Designing a nanobody against a LytTR family regulator

The target is a LytTR family transcriptional regulator from Periweissella, possibly a single domain of it: MKITIEIDPSIPDLEVVLRTPQFNEQVSELQNILQAFDANQVPELIAPITYIKDDTEYYFNNAEVLFFETDDRDVYAHTINDAYIVKQRLYELEQRLMPGFMRISKSALLNVHAVYGLTRTVTGATVGFQNSPKVAFVSRRYFKDLKERLEEERNL

The starting nanobody, numbered sequentially along its chain: QVQLQESGGGTVQPGGSLKLSCSAAPETFSRFFTMGWFRQAPGQEREFVAGIRRSGRTTYYADSVKGRFTISRDNAMNAVYLQMNSVKAEDTAVYYCAAFRSGPPGLSPENVAYWGQGTQVTVSS

In silico complex, binder last:
């Protein structure tokens, strides 16, 4: 990514121009960050998520998370082999991590880029992940939106 | 390979109590977000008994054991427990520890990623 700064005394305010050959998730994420900056919310959006297990703090990339889910009062981030507590509530994670993460039930937020398979069930659907026995459950309410989103990802 | 180790099986009289334990090596136990117990009587399919999530506060019970059995979890001790109270003859079975692929609604045998070897519980006078 190339970043240039042009100083132009003739413009009244800071102007940011995203020049891109195509609209994709990287561009969408940059747009969200810039909108939060303009709203004075950048610290909450760009601060790294801390992943906690057994009193140890971990600082791995958010892309390693397969899905988040609630368990009682806690929110857990599921990776291929493990689960970590996060400090954020599920709706805060949804706002921070969209569009790469998507709500799939009242209690779960899915990494759409981690999806390996989608299986219909009587109660909704299950999402499978590569190299993990874990599954995430998709409620009937969220299934159509998820399937449409996964089809959009395949066309990009 | 993942190894789930049950203990605490044996013979108990009707109305009595028994506590089952399940553990794994510490480096692998923390990977099991949802754990639970199934049982299998001779000639029967494995049936769900109880389940518990990582927090230790979210629990699930089969109707046949509600109010009599209590599942608990001690992540510091790397163990899951099944306290069996007021036992009945129909509780006689091999009890299997299970680590699930996910939490509910998938509390069926096909959603179990790893099984223990089983421990026999016999309720007899």
């Amino acid at each position: 990514m190339k970043i240039t700064i042009e100083i132009d005394p003739s413009i009244p305010d800071l102007e940011v121009v995203l020049r891109t050959p195509q609209f994709n998730e990287q561009v969408s994420e940059l747009q969200n960050i810039l909108q939060a900056f303009d709203a004075n919310q950048v610290p909450e959006l760009i601060a790294p998520i801390t992943y906690i297990k057994d009193d140890t703090e971990y600082y791995f990339n958010n892309a390693e998370v397969l899905f988040f889910e609630t368990d009682d009062r806690d929110v857990y981030a599921h990776t291929i082999n493990d689960a970590y507590i996060v400090k954020q509530r599920l709706y805060e994670l949804e706002q921070r991590l969209m569009p790469g993460f998507m709500r799939i039930s009242k209690s779960a937020l899915l990494n759409v880029h981690a999806v390996y398979g989608l299986t219909r069930t009587v109660t909704g659907a299950t999402v499978g992940f590569q190299n993990s026995p874990k599954v995430a459950f998709v409620s009937r309410r969220y299934f159509k939106d998820l399937k449409e989103r996964l089809e959009e990802e395949r066309n990009l | 390979q993942v190894q789930l180790q049950e203990s605490g099986g044996g013979t108990v009289q009707p109305g009595g109590s028994l506590k089952l334990s399940c553990s794994a090596a510490p480096e692998t136990f923390s990977r099991f977000f949802t754990m639970g117990w199934f049982r299998q009587a001779p000639g029967q399919e494995r049936e769900f008994v109880a389940g518990i999530r990582r927090s230790g506060r979210t629990t699930y019970y089969a109707d046949s054991v509600k109010g009599r059995f209590t599942i608990s979890r001690d992540n510091a001790m790397n163990a899951v427990y099944l306290q069996m109270n007021s036992v009945k003859a129909e509780d006689t079975a091999v009890y299997y520890c299970a680590a699930f692929r996910s939490g509910p609604p998938g509390l069926s045998p096909e959603n179990v990623a790893y099984w223990g070897q089983g421990t026999q519980v016999t309720v007899s006078s």

All structures and binding outcomes here are computed predictions, not measurements.

1. Problem: What happens to predicted binding when the nanobody receives R54K in CDR2 and R101L in CDR3? Solution: It rises sharply, and this design becomes the current lead. Lys54 stays against target Tyr76, trading a hydrogen bond to target Ala83 for a backbone hydrogen bond to target Asp71. Leu101 gives up arginine's hydrogen bonds to target Pro133 and Val135 and rests on Pro133 and Lys134. Nearby, binder Ser102 and Gly103 gain hydrogen bonds to target Val135 and Glu69. The loop may sit better, but neither mutation can be credited alone.

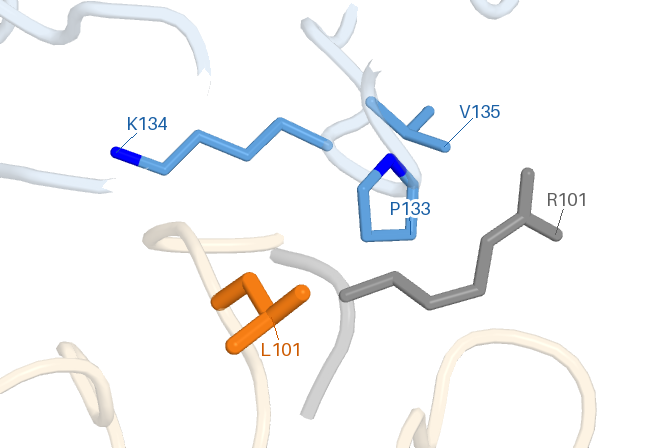
R101L beside target Pro133, Lys134 and Val135, with the old side chain gray, the new one orange and target residues blue. Each close-up shows one of several predicted models, with close polar atoms joined by dashes; the text follows the consensus of the predictions, so the two can differ.

2. Problem: Will F33W, in CDR1, let the binder engage the target more strongly? Solution: No, predicted binding is far weaker. Phe33 lies against target Glu69, Asp71, Tyr76 and His78. Tryptophan keeps these contacts, reaches Ala83 and hydrogen-bonds to Glu69, but binder Gly103 loses its own bond to Glu69. The larger ring may crowd the site.

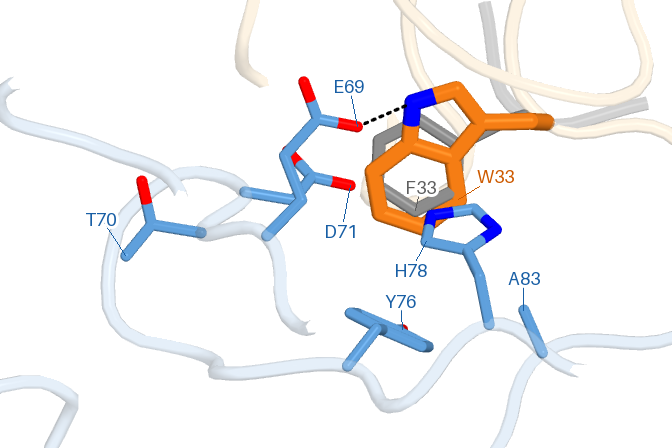
F33W among target Glu69, Asp71, Tyr76, His78 and Ala83.

3. Problem: How does P104K, in CDR3, compare with the current lead? Solution: It is predicted to underperform. Pro104 rests on target Phe137, whereas lysine only grazes target Glu69 and Ser107, and binder Ser102 leaves target Phe67. Proline's rigid, nonpolar ring probably suits the aromatic surface better than a flexible, charged chain.

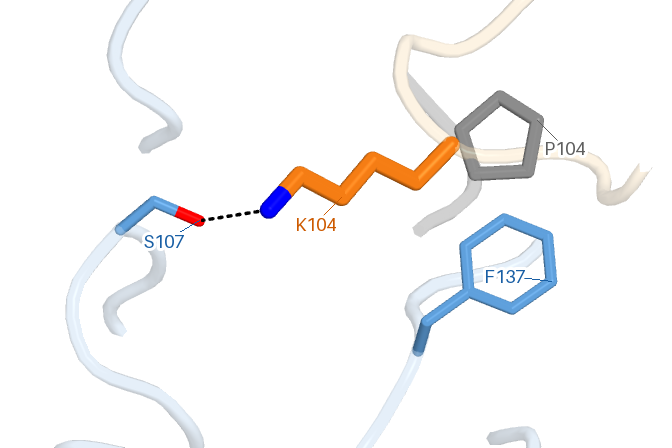
P104K with target Ser107 and Phe137.

4. Problem: What is the expected affinity change for L101D with S102N? Solution: A large decrease. Asp101 touches target Pro133 but no longer Lys134. Asn102 keeps the hydrogen bond to target Val135 but leaves Phe67, and binder Phe33 and Gly103 both lose target Glu69. These polar groups may fit poorly on a largely nonpolar patch, though their effects cannot be separated.

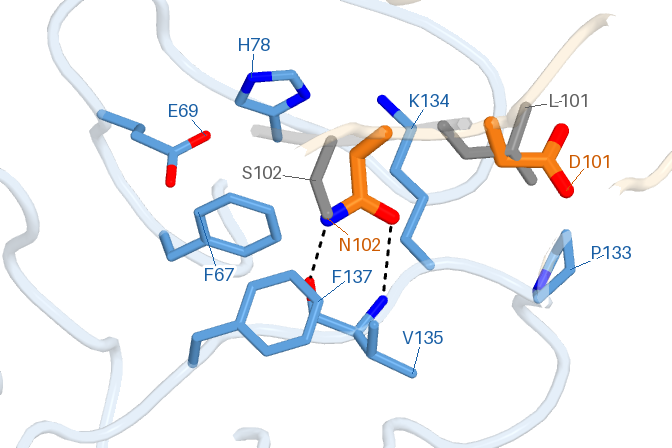
L101D and S102N near target Phe67, Pro133, Lys134 and Val135.

5. Problem: Is S102T predicted to be a gain-of-affinity mutation? Solution: Yes, modelled affinity improves, and the current lead now includes it. Threonine retains serine's contact with target Phe67 and its hydrogen bond to the Val135 backbone, while also reaching His78 and Lys134. Its extra methyl group probably fills spare room without sacrificing the hydroxyl.

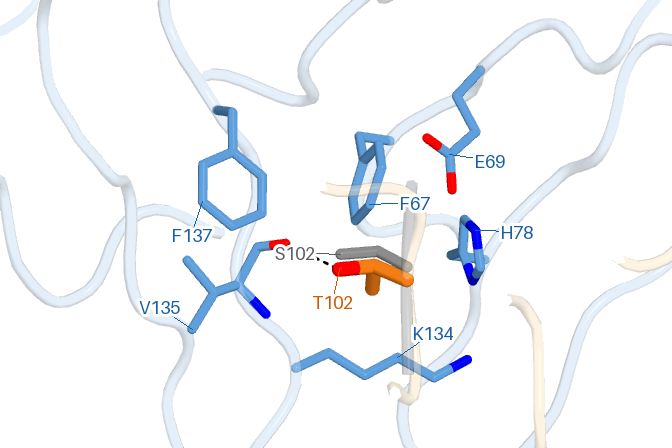
S102T among target Phe67, His78, Lys134 and Val135.

6. Problem: If R31K and T102G were the only differences from the current lead, would predicted binding remain the same? Solution: No, it would fall steeply. In CDR1, Arg31 only brushes target Asn81 and Asp82, and lysine finds no stable partner. Gly102 loses threonine's hydrogen bond to target Val135 and most of its packing. That looks like the greater loss, although the mutations are not tested separately.

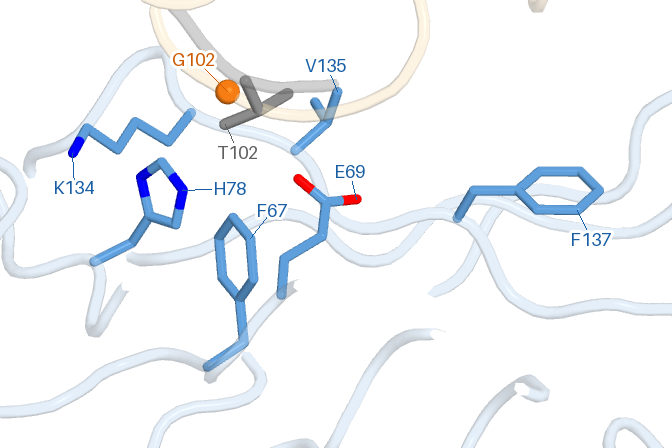
T102G with target Phe67, His78, Lys134 and Val135.

7. Problem: What happens to binding with R53K in CDR2 and G103Y in CDR3? Solution: It is predicted to drop a long way. Binder Lys53 still touches target Asp71 but lacks arginine's salt bridge to Glu69 and hydrogen bond to the Thr70 backbone. Tyr103 adds contacts with target Glu69 and Asp71, while binder Phe33 loses both and Thr58 loses its bond to Asp71. The new ring may be displacing established contacts, but either mutation could be responsible.

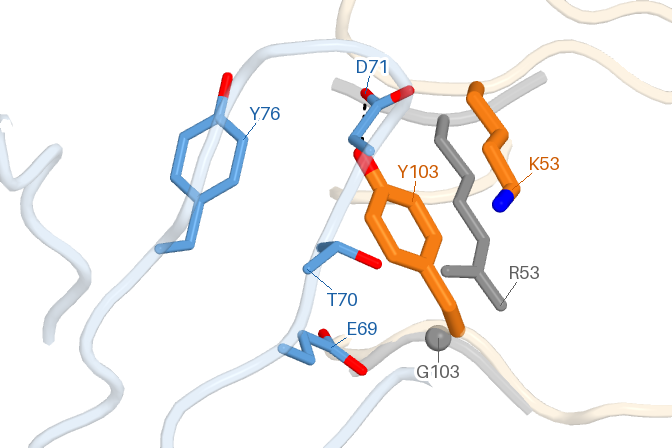
R53K and G103Y near target Glu69, Thr70, Asp71 and Tyr76.

8. Problem: Will R57S, in CDR2, strengthen the binder's hold? Solution: No, the predicted hold is weaker. Arg57 forms salt bridges with target Asp72 and Asp74, while serine merely touches Asp72. Those bridges seem to outweigh any repulsion from target Arg73 next door.

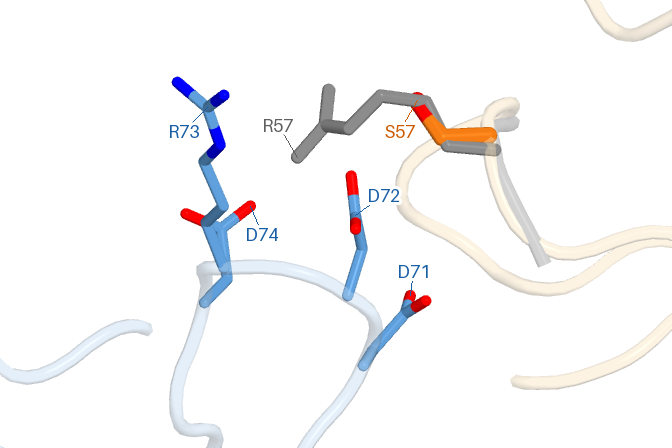
R57S beside target Asp71, Asp72, Arg73 and Asp74.

9. Problem: How does a design with F33M and R57I measure up to the current lead? Solution: It is predicted to bind less well. Met33 keeps target Tyr76 and His78 but loses Glu69 and Asp71. Uncharged Ile57 touches target Asp72 without forming salt bridges, and binder Thr58 loses its hydrogen bonds to Asp71 and Asp72. Both mutations plausibly loosen the grip on this acidic stretch.

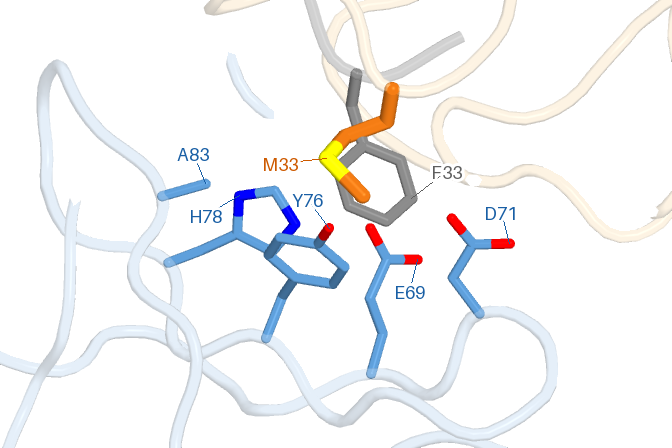
F33M with target Glu69, Asp71, Tyr76 and His78.

10. Problem: What affinity change is expected from K54R with T102G? Solution: A large drop. Arg54 regains its hydrogen bond to target Ala83 and loses the one to Asp71. Gly102 only skims target Lys134, and binder Phe33 and Gly103 lose target Glu69. Both designs with Gly102 fare much worse, suggesting that this position needs a side chain, though each carries a second mutation.

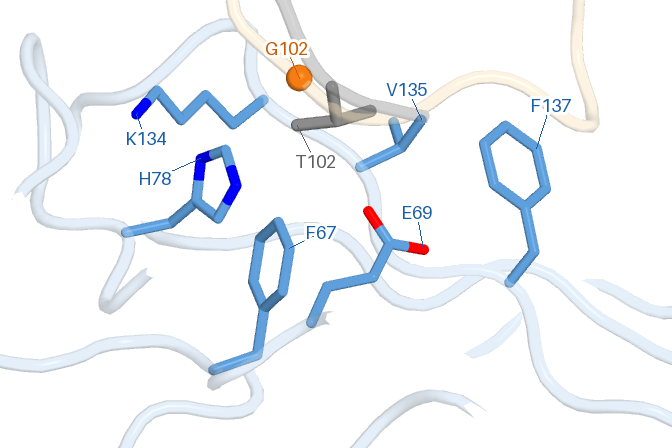
T102G near target Phe67, Glu69, His78, Lys134 and Val135.

11. Problem: Does F33L with P104V improve predicted affinity? Solution: No, it greatly reduces it. The design yields no reliable bound structure, so new contacts cannot be read. The mutations remove the binder's rings from target Tyr76 and His78 at one site and Phe137 at the other, which hints that shape matters as well as nonpolar character.

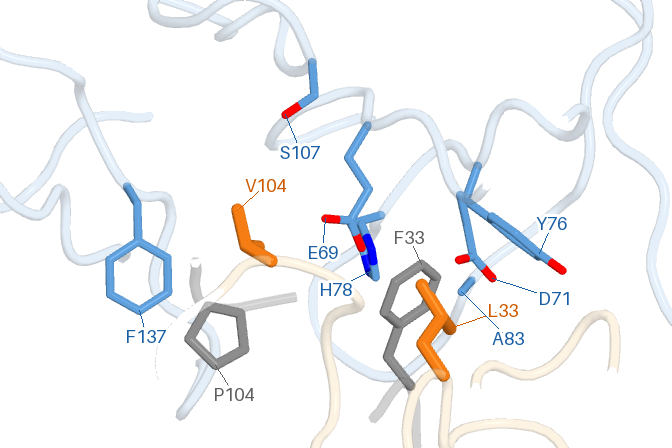
F33L and P104V with target Tyr76, His78 and Phe137.

12. Problem: With S55N in CDR2 as the only change, would predicted binding hold steady? Solution: No, it would decrease greatly. Ser55 hydrogen-bonds to target Asp71 through both backbone and side chain. With asparagine, the binder cannot be placed with confidence. Perhaps the longer amide cannot reproduce serine's close fit.

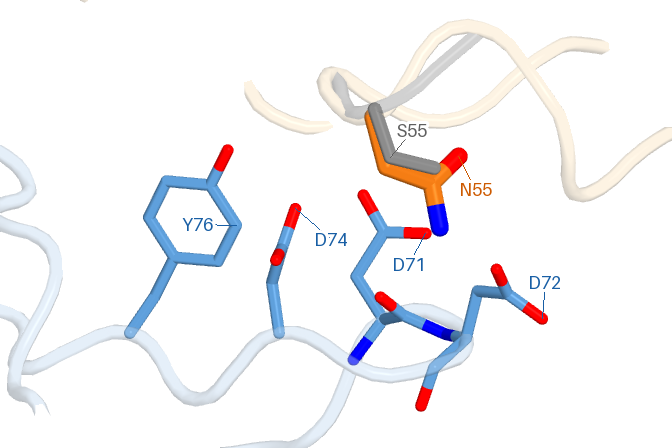
S55N laid onto the earlier design's pose, near target Asp71, Asp72, Asp74 and Tyr76.

13. Problem: What happens to binding in the K54E design? Solution: It is expected to go down. Glutamate keeps both the backbone hydrogen bond to target Asp71 and the contact with Tyr76, so the contacts do not explain the result. A negative charge may be unwelcome near target Asp71, Asp72 and Asp74.

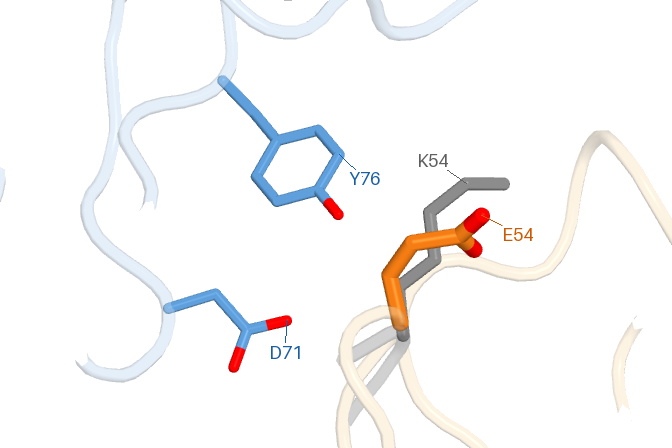
K54E beside target Asp71 and Tyr76.

14. Problem: Will S55Y help the binder engage the target? Solution: No, it is predicted to bind far more weakly, and no dependable pose emerges. Tyrosine has a hydroxyl too, but at the end of a bulky ring. Taken with the asparagine result, this suggests there is room only for a small residue beside target Asp71.

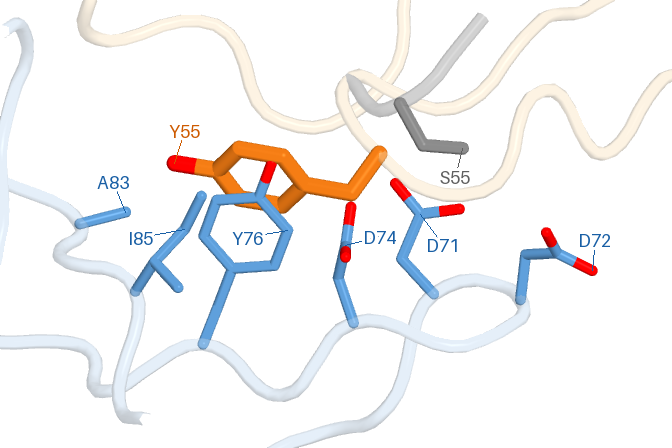
S55Y laid onto the earlier design's pose, near target Asp71, Asp74, Tyr76, Ala83 and Ile85.

15. Problem: How does F33M alone compare with the current lead? Solution: It is predicted to fall short, so it carries a cost even without R57I. Methionine again loses target Glu69 and Asp71, and binder Thr102 slips off target His78. With tryptophan also faring poorly, phenylalanine's size and flat shape appear well matched to this site.

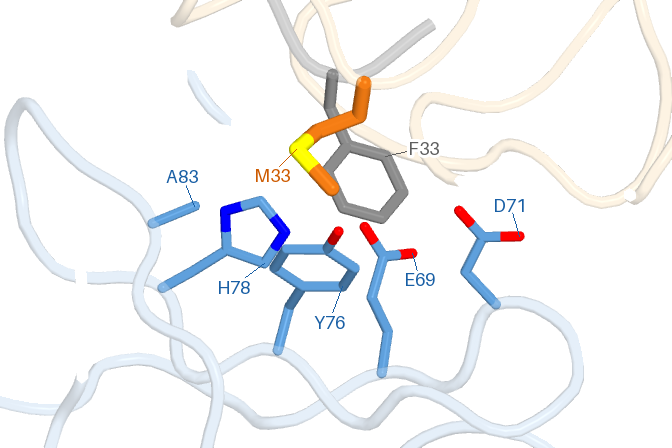
F33M among target Glu69, Asp71, Tyr76, His78 and Ala83.

16. Problem: What is the expected affinity change for G103L with P105F? Solution: A steep decrease, despite added contacts. Leu103 keeps the backbone bond to target Glu69 and presses on Glu69 and Asp71. Binder Phe105 extends beyond Phe137 to target Ser105, Val138 and Ser139. Binder Arg53 gains salt bridges but loses its bond to target Thr70, Lys54 loses Asp71, and Phe33 loses Glu69. The combined bulk may push the loops out of position.

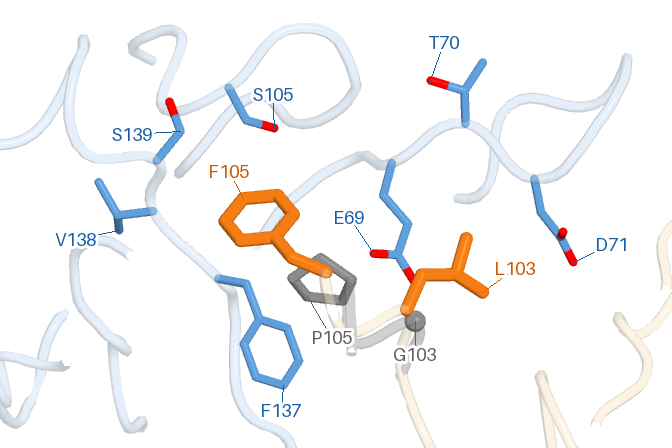
G103L and P105F near target Glu69, Asp71, Ser105, Phe137, Val138 and Ser139.

17. Problem: Is N111Y, in CDR3, expected to be a gain-of-affinity mutation? Solution: Yes, predicted affinity improves, making this design the current lead. Asn111 touches only target Phe137, while tyrosine covers Thr126 as well. The ring probably extends the packed surface, and no other contacts are lost.

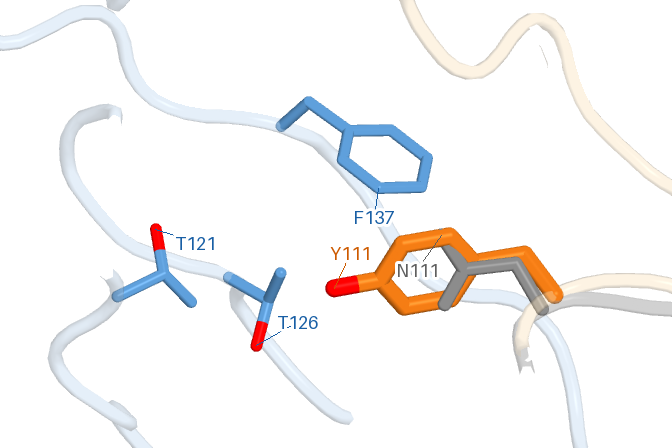
N111Y with target Thr121, Thr126 and Phe137.

The best design overall carries R54K, R101L, S102T and N111Y. It has a confidently modelled interface and is predicted to bind far better than the starting nanobody: QVQLQESGGGTVQPGGSLKLSCSAAPETFSRFFTMGWFRQAPGQEREFVAGIRKSGRTTYYADSVKGRFTISRDNAMNAVYLQMNSVKAEDTAVYYCAAFLTGPPGLSPEYVAYWGQGTQVTVSS

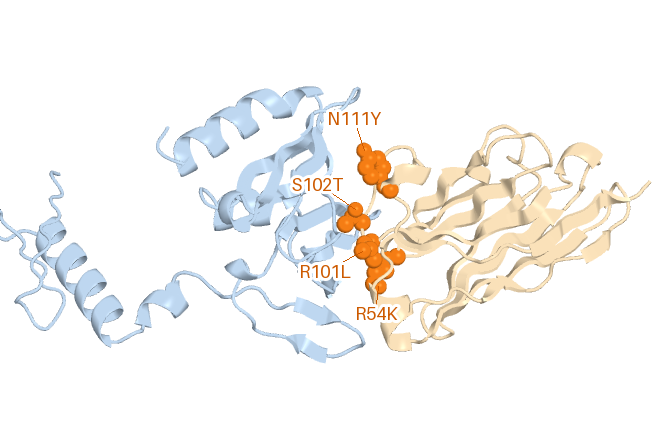
The final complex, with the target pale blue, the binder pale orange and the side chains that differ from the start as orange spheres.

Along the target's acidic stretch from Glu69 to Asp74, the predictions favor positive charges and hydrogen-bond donors on the binder: a small serine at 55 and threonine at 58 for Asp71, arginine at 57 for the salt bridges, and lysine over glutamate at 54. Arg53 also belongs to this network. Binder position 33 does best with phenylalanine against target Tyr76 and His78.

In CDR3, the predictions favor snug, mostly nonpolar packing. Binder Leu101 lies on target Pro133 and Lys134, Thr102 combines packing on Phe67 with a bond to the Val135 backbone, and Pro104, Pro105 and Tyr111 gather around target Phe137. They argue against larger residues at binder position 55, tryptophan or methionine at 33, and lysine at 104. Less certainly, since the evidence comes from paired mutations, they disfavor removing the side chain at 102 or adding one at Gly103, whose backbone bonds to target Glu69. Extra contacts tend to help only when the existing ones survive.